The surface this antibody covers is a patch of strands and the loops that flank them, with a helix running alongside. It mixes exposed hydrophobic side chains with charged ones and with stretches of backbone available for hydrogen bonding. The patch belongs to a Bartonella sulfurtransferase of the TusA family, and the sequence used here may be just one domain of it.

The target sequence is: MRRLLRRQANHKQRNRSGNYLVVEKSFIYDLCGLKCPLVLLKARKKRHLLPNNITLVILSDDPLAPLDIANYCQHNNYDFKKRLENHIHHLFIIPRQNT

The binder, an antibody Fv, starts as: VH: EVQLVESGGGLVKPGGSLKLSCTASGFTFSTSSMSWVRQTPEKRLEWVAFITSSGSLTYYPDTVKGRFTISRDNAENTLYLQMSSLKSEDTAIYYCARNREQVFEYWGLGTTLTVSS VL: DIQMTQSPSSLSASLGGRVTITCKASQDIDGEVAWYQHKPGKGPRLLIHYTSTLQPGIPSRFSGSGSGRDYSFSISNLEPEDVATYYCLQNPLGFSFGAGTKLELK

The two are predicted to dock like this:
């Protein structure tokens, strides 16, 4: 019943306390056709322009992109998730909510 | 040659529903992200929906979120826009577009939706 | 959301002339600007993306430039087929079009 509405630019996550952190806003950045390091450079610049309440989702067909984006997330203290669907990497750069 | 052919437009009363279709040819539909973009009577262009190549992720502006649903059938090379709770502000020419590098690379000819009493 | 202020709203120019259209973003968009041509009864046509990159098949008399918040689009050696409405697009957060510029011949 909830399948279609769950896809509307929101990618929900549950935190450890049982409340889920709804990623209320996502920005989907389609970089298919580009090669690293250009994929990483564009992802980095875009992340800088986006507010901390927005998940950046990189779409890439470059096999090096998952590694480059994972290293970027680790260095910058972002949460990282990845999925490979239909030969396209979906790379989630998720700002952490800290206090 | 890239072709995008929209259909399903028409006249609907406020609160009504309508489903648009877009048939694609001349490119690999199943690996392309797709969008719907509309032109209002005031000649403004407004993006209204985005879908990834597999259909796993969708994205909408707040103006249509919860009322519009973008979907695709990769076996039939067809993109859809299900619209509900239609308002007079939804009156527009609706274009199907192929996305690349976050721009609308190719566009169809459009199909017209009129929402009027 | 990022606002795009496109200027002018309309302009008239002579064949063989040159015109320039501007878009100003409400914040830095790091070159994420595209330019579209739209003629009645047709779909919009992508001319330029990422500030200055011409799409394949687009004549070099179309050009783009800019940085930060300020971007320009120019047509040189105007031809009759250039009569159209032109739009800028930015995409750092959603997709926002400028209001459009209607180009007419004198």
């Amino acid at each position: 019943m909830r399948r279609l509405l769950r896809r509307q630019a929101n990618h929900k996550q549950r935190n450890r306390s049982g409340n889920y952190l709804v990623v209320e806003k996502s920005f989907i950045y389609d970089l298919c056709g580009l090669k690293c390091p250009l994929v990483l450079l564009k992802a980095r610049k875009k992340r800088h322009l986006l507010p901390n309440n927005i998940t950046l989702v990189i779409l890439s067909d470059d096999p090096l992109a998952p590694l480059d984006i994972a290293n970027y997330c680790q260095h910058n203290n972002y949460d990282f998730k990845k999925r490979l669907e239909n030969h396209i990497h979906h790379l989630f750069i998720i700002p952490r909510q800290n206090t | 040659e890239v072709q995008l052919v929209e259909s399903g437009g028409g006249l609907v009363k406020p609160g009504g529903s309508l489903k648009l279709s877009c048939t694609a040819s001349g490119f690999t539909f199943s690996t392309s992200s797709m969008s719907w973009v509309r032109q209002t009577p005031e000649k403004r262009l407004e993006w209204v929906a985005f879908i990834t190549s597999s259909g796993s992720l969708t994205y909408y502006p707040d103006t249509v979120k919860g009322r519009f649903t973008i979907s695709r059938d990769n076996a039939e090379n067809t993109l859809y826009l299900q619209m509900s709770s239609l308002k007079s502000e939804d009156t527009a020419i609706y274009y199907c577009a192929r996305n690349r590098e976050q721009v609308f690379e190719y566009w169809g000819l459009g199909t017209t939706l009129t929402v009027s009493s | 959301d990022i606002q795009m202020t496109q200027s002018p709203s309309s302009l008239s120019a002579s064949l063989g002339g040159r015109v320039t259209i501007t878009c100003k973003a409400s914040q830095d968009i790091d070159g994420e600007v595209a330019w579209y041509q739209h003629k009645p009864g047709k779909g919009p046509r992508l001319l330029i993306h990422y500030t200055s990159t011409l799409q394949p098949g687009i004549p070099s008399r179309f050009s783009g430039s800019g940085s930060g918040r300020d971007y320009s689009f120019s047509i040189s050696n105007l031809e009759p087929e250039d009569v159209a409405t032109y739009y800028c697009l930015q995409n750092p957060l959603g997709f926002s079009f400028g209001a459009g510029t209607k180009l007419e011949l004198k």

All the structures and binding effects below are computed estimates that only experiments could confirm. Binder residues carry H: or L: for the heavy or light chain, and target residues have no prefix. Numbering is sequential along each chain rather than following an antibody scheme.

In the starting model, H:F50, H:L57 and H:Y59 of CDR-H2 gather around I28, while H:S54 and H:S56 hydrogen bond to E85. CDR-H3 meets L34 and the strand from I28 to D30, and the light chain reaches Y29 and L50. Each variant is built on the best design so far, the working design, and compared with it.

Binding by the H:T58->I variant is predicted to trail that of the working design. The CDR-H2 threonine only grazes Q8 and A9, and with isoleucine the complex has no reliable modelled arrangement. The substitution trades a hydroxyl for hydrophobic bulk, but such faint contacts do not explain the loss.

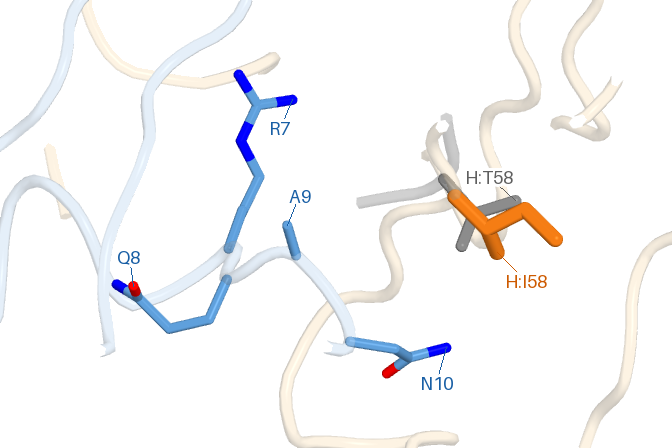
H:T58->I beside R7, Q8, A9 and N10, with the old side chain in gray, the new one in orange and the target's residues in blue. Each close-up shows one of several predicted models, with close polar atoms joined by dashes; a bond that most other predictions lack is treated as absent in the text.

With L:E32->L in place, the target is expected to be engaged less well. The CDR-L1 glutamate both rests against Y29 and hydrogen bonds to it, whereas the variant cannot be placed with confidence. Leucine could supply the packing but not the hydrogen bond, which suggests that the polar end of this side chain matters.

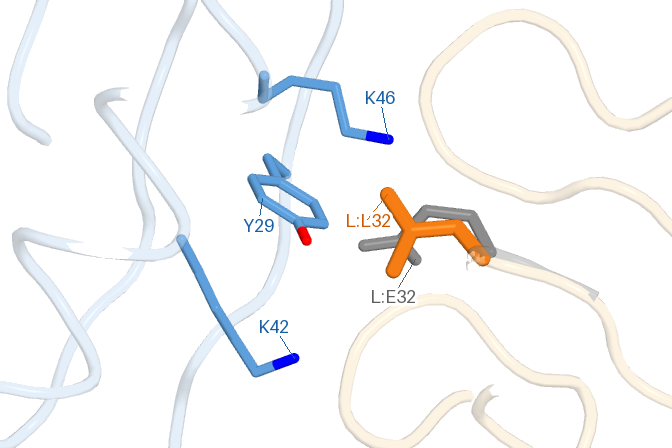
L:E32->L near Y29, K42 and K46, with the variant laid onto the earlier design's pose.

Changing H:S53->G and H:S56->A together lowers the computed affinity and leaves the binder's position uncertain. H:S53 only brushes N86 and I88, but H:S56 hydrogen bonds to E85 through a hydroxyl that alanine lacks. Losing that bond is a plausible cause, though glycine may also loosen the loop.

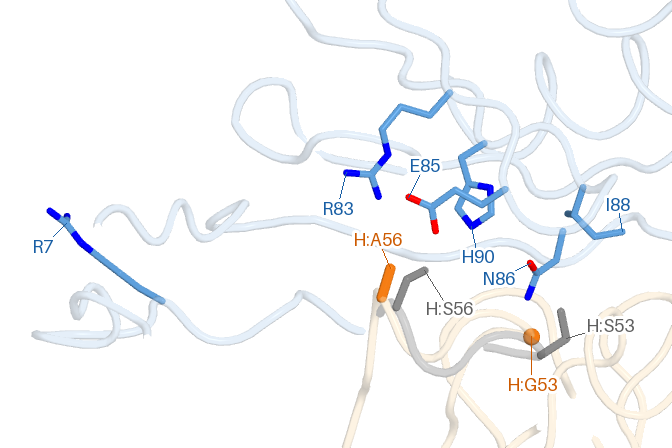
H:S56->A and H:S53->G, shown with R83, E85, N86, I88 and H90.

H:Q102->D presumably makes the binder inferior to the working design. This CDR-H3 glutamine lies against Y29 and hydrogen bonds to the backbone of I28 and D30, and no dependable pose emerges without it. Aspartate is shorter, has no side-chain hydrogen to donate and would bring negative charge close to D30, all of which could count against it.

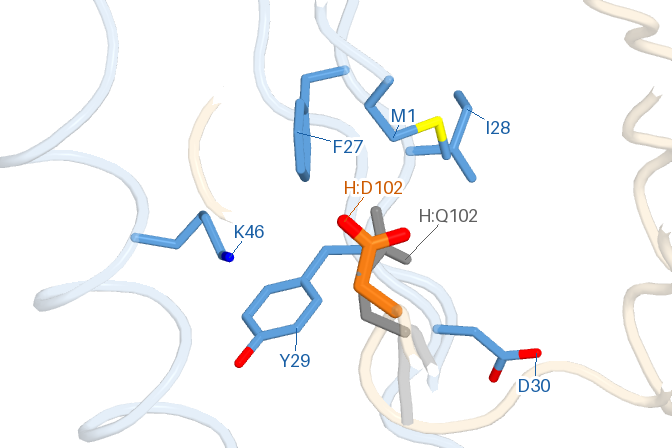
H:Q102->D next to F27, I28, Y29 and D30.

Binding by the variant combining H:S56->V, L:Y50->R and L:L93->D is predicted to fall short of the working design's. Valine gives up the hydrogen bond to E85, arginine puts positive charge where tyrosine skims K42, and aspartate replaces a leucine nestled against the target's L50. Each looks chemically unfavorable, but with no trustworthy model of the complex the blame cannot be divided.

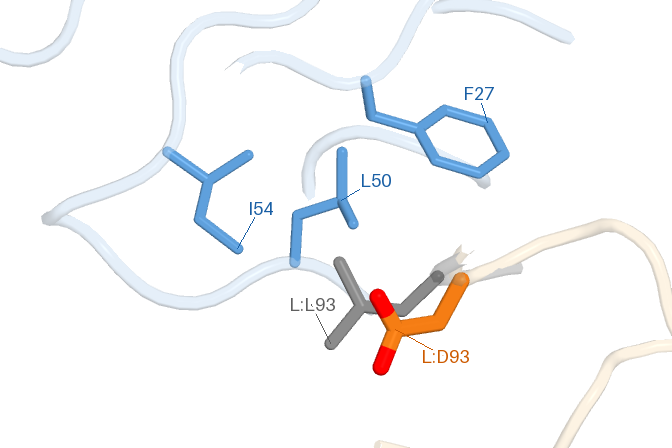
L:L93->D with the target's F27, L50 and I54, the variant overlaid on the earlier design's pose.

With H:S54->P, H:R100->F and L:L93->R in place, the binder is expected to hold the target less well. Proline removes the other serine bonded to E85, phenylalanine replaces an arginine that just reaches D30, and L:L93 again swaps hydrophobic contact for a charge. The docking becomes uncertain, and any of these changes could be responsible.

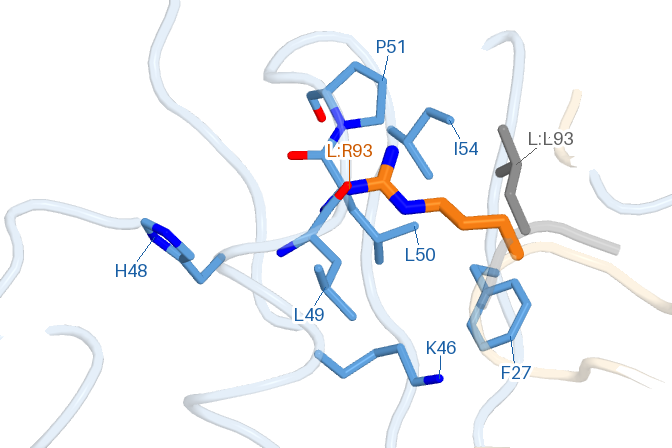
L:L93->R near the target's F27, K46, L49 and L50, superimposed on the earlier design's pose.

When the binder is modified by H:T58->S, its computed affinity holds steady. Serine keeps the light touch on Q8 and A9 and extends it to N10, while elsewhere L:D30 comes to rest against K45. The threonine's methyl group seems dispensable, but removing it brings no clear benefit, so the starting sequence remains the working design.

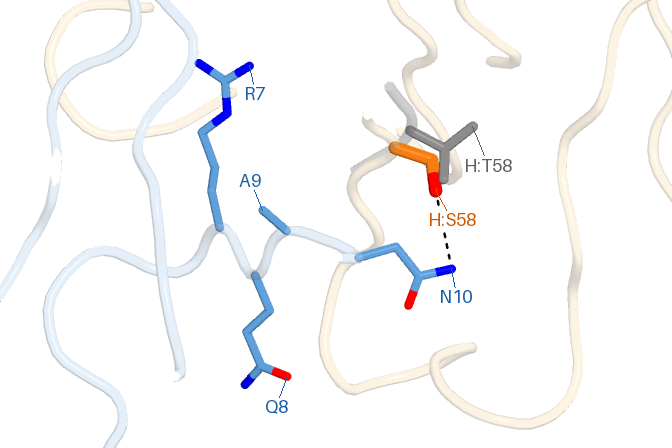
H:T58->S alongside R7, Q8, A9 and N10.

In terms of binding, L:N91->W presumably leaves the binder behind the working design. The CDR-L3 asparagine makes only glancing contact with K46, and the tryptophan variant finds no convincing placement. A large ring may simply not fit here, although the contacts alone cannot show that.

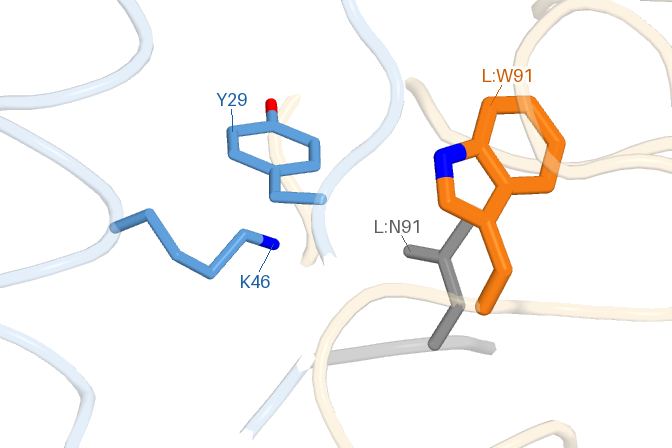
L:N91->W with Y29 and K46.

Binding by the L:G94->F variant is modelled as weaker than that of the working design. The glycine sits just within reach of F27, so an aromatic partner might seem attractive, yet the resulting pose is unreliable. CDR-L3 may need glycine's small size or its backbone freedom at this spot.

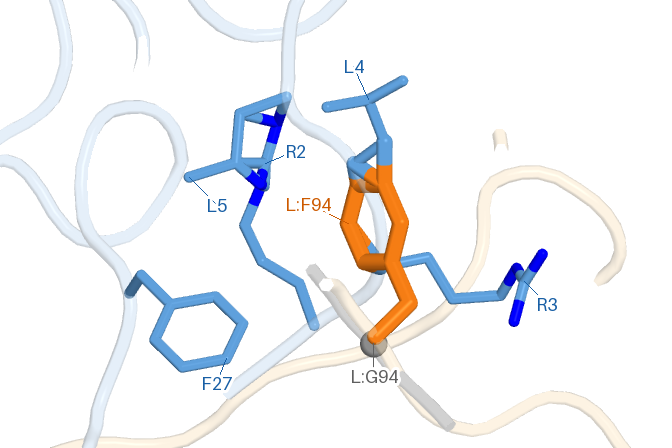
L:G94->F near F27 and the target's R2, R3, L4 and L5.

With H:T52->P and H:Q102->G together, predicted engagement of the target declines, and no well-defined complex emerges. H:T52 lies lightly against I28, L59 and H90, and proline could distort its loop. Glycine strips away the side chain that meets the I28 to D30 strand. That fits the earlier aspartate result, though this pairing does not isolate it.

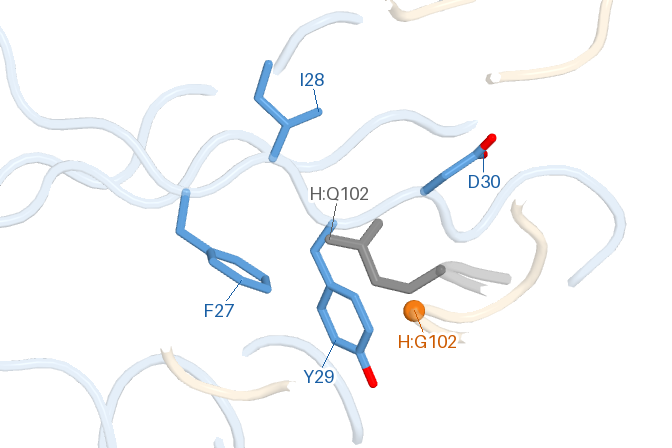
H:Q102->G beside F27, I28, Y29 and D30.

Pairing H:S56->K with L:Y50->H lowers the computed affinity. Lysine could in principle form a salt bridge with E85, but it is far longer than the serine bonded there, and histidine alters the ring next to K42. The model offers no firm pose to tell them apart. Every variant that replaces H:S56 has fared worse, though always with other substitutions alongside.

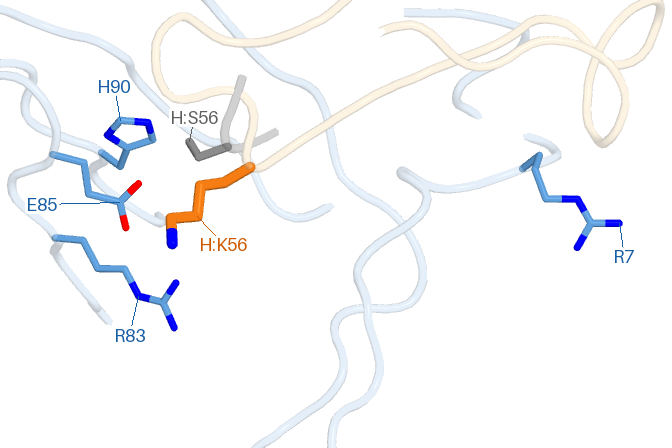
H:S56->K with R7, R83, E85 and H90.

H:T58->I combined with L:P92->S presumably makes the binder superior to the working design. The CDR-L3 proline only skims F27 and K46, whereas the serine hydrogen bonds to K46 through both its backbone and its side chain. The binder shifts, H:I58 makes no lasting target contact, and H:Y59 leaves A9. Since H:T58->I alone was unfavorable, the gain points to the serine, probably through its polar hold on the helix. Both substitutions enter the working design.

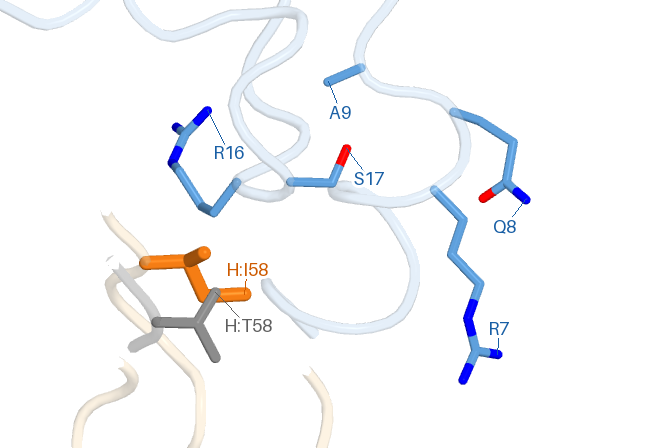
H:T58->I, shown with R7, Q8, A9, R16 and S17.

Binding by the H:E101->M variant is predicted to surpass that of the working design by a wide margin. In the current pose, the glutamate lies against L34 and shares a backbone hydrogen bond with C32. Methionine keeps both and also covers G33, and as the binder shifts again, L:L93 settles against L49. A flexible, uncharged side chain probably suits this largely nonpolar loop better than a carboxylate does, especially with D30 nearby. The methionine is carried forward.

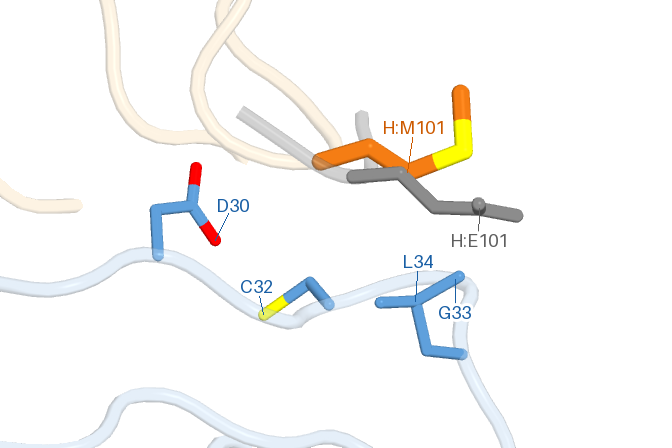
H:E101->M against D30, C32, G33 and L34.

With L:F95->W in place, the target is expected to be engaged better than by the working design. Neither ring makes steady contact with the target, and when the pose adjusts, H:L57 actually loses its packing on I28. The contacts do not explain the gain, which may come indirectly from how the larger ring supports the binding loops. The tryptophan stays.

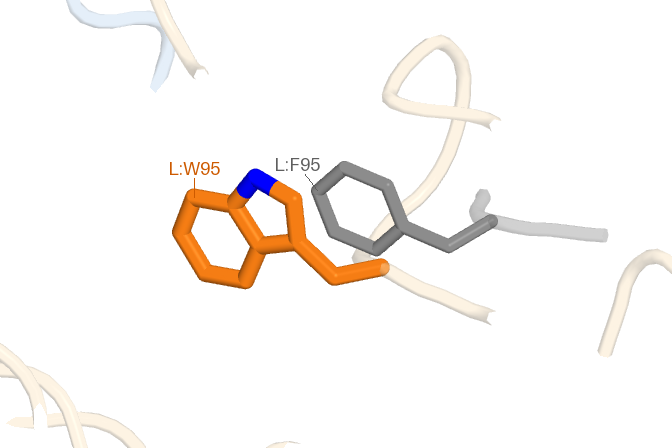
L:F95->W, with no target residue close enough to be drawn.

When H:T52->V, H:S53->A and L:T51->A are made together, the computed affinity rises. H:T52 by now rests against L59, and valine keeps that contact with a similar shape and no hydroxyl, a sensible match for a leucine. H:A53 brushes only N86, where serine also reached E85 and I88, and neighboring H:S54 gains packing against E85. L:T51 and its replacement both lack steady target contact. No single substitution can be credited, and all three are kept.

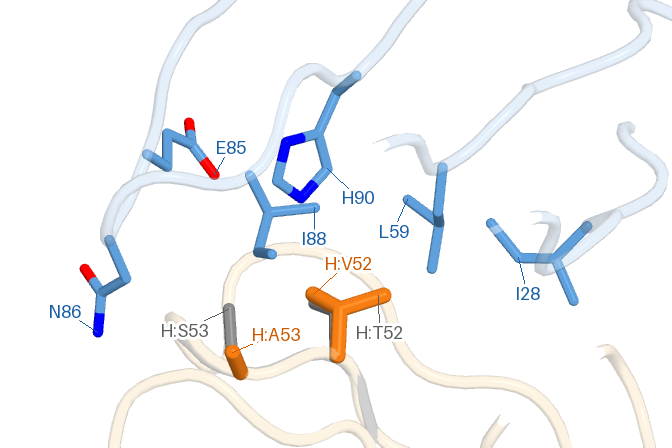
H:T52->V and H:S53->A among I28, L59, E85, N86, I88 and H90.

This working design is the best overall, with a confidently modelled interface and predicted binding far better than at the start. It carries H:T52->V, H:S53->A, H:T58->I, H:E101->M, L:T51->A, L:P92->S and L:F95->W.

Its sequence is: VH: EVQLVESGGGLVKPGGSLKLSCTASGFTFSTSSMSWVRQTPEKRLEWVAFIVASGSLIYYPDTVKGRFTISRDNAENTLYLQMSSLKSEDTAIYYCARNRMQVFEYWGLGTTLTVSS VL: DIQMTQSPSSLSASLGGRVTITCKASQDIDGEVAWYQHKPGKGPRLLIHYASTLQPGIPSRFSGSGSGRDYSFSISNLEPEDVATYYCLQNSLGWSFGAGTKLELK

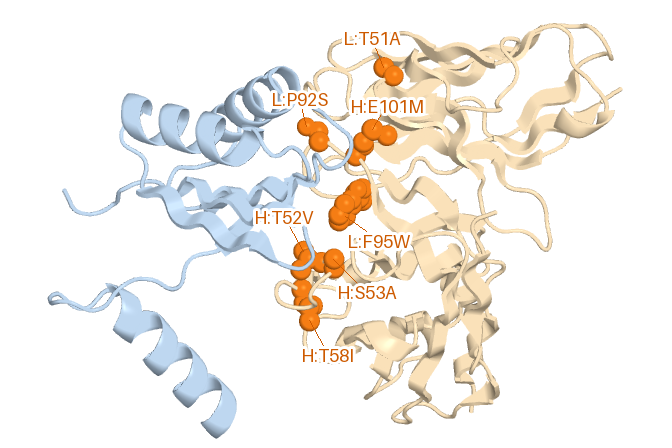
The whole final complex, with the target in pale blue, the binder in pale orange and the side chains that differ from the start as orange spheres.

The predictions favor a binder that reads the I28 to D30 strand with a neutral hydrogen-bonding side chain, H:Q102, and flanks it with hydrophobic ones. H:F50 and H:Y59 cover I28, with the tyrosine also bonding to S26, while H:V52 meets L59 and L:L93 meets F27 and L49. At L34, which L:Y50 also touches, methionine in place of H:E101 gives the largest computed gain.

The polar parts of the site call for matching partners. The small hydroxyls of H:S54 and H:S56 serve E85, and the backbone of H:S30 bonds to N86. On the helix, L:D30 forms a salt bridge with K45, while K46 takes hydrogen bonds from L:S92 and a salt bridge from L:E32, which also bonds to Y29.

The models argue against aspartate at H:Q102, leucine at L:E32 and bulky rings at L:N91 or L:G94, although tryptophan is favored at L:F95, away from the target. More tentatively, since these changes came only in combinations, they discourage charging L:L93, putting proline in CDR-H2 or giving up the serines that hold E85.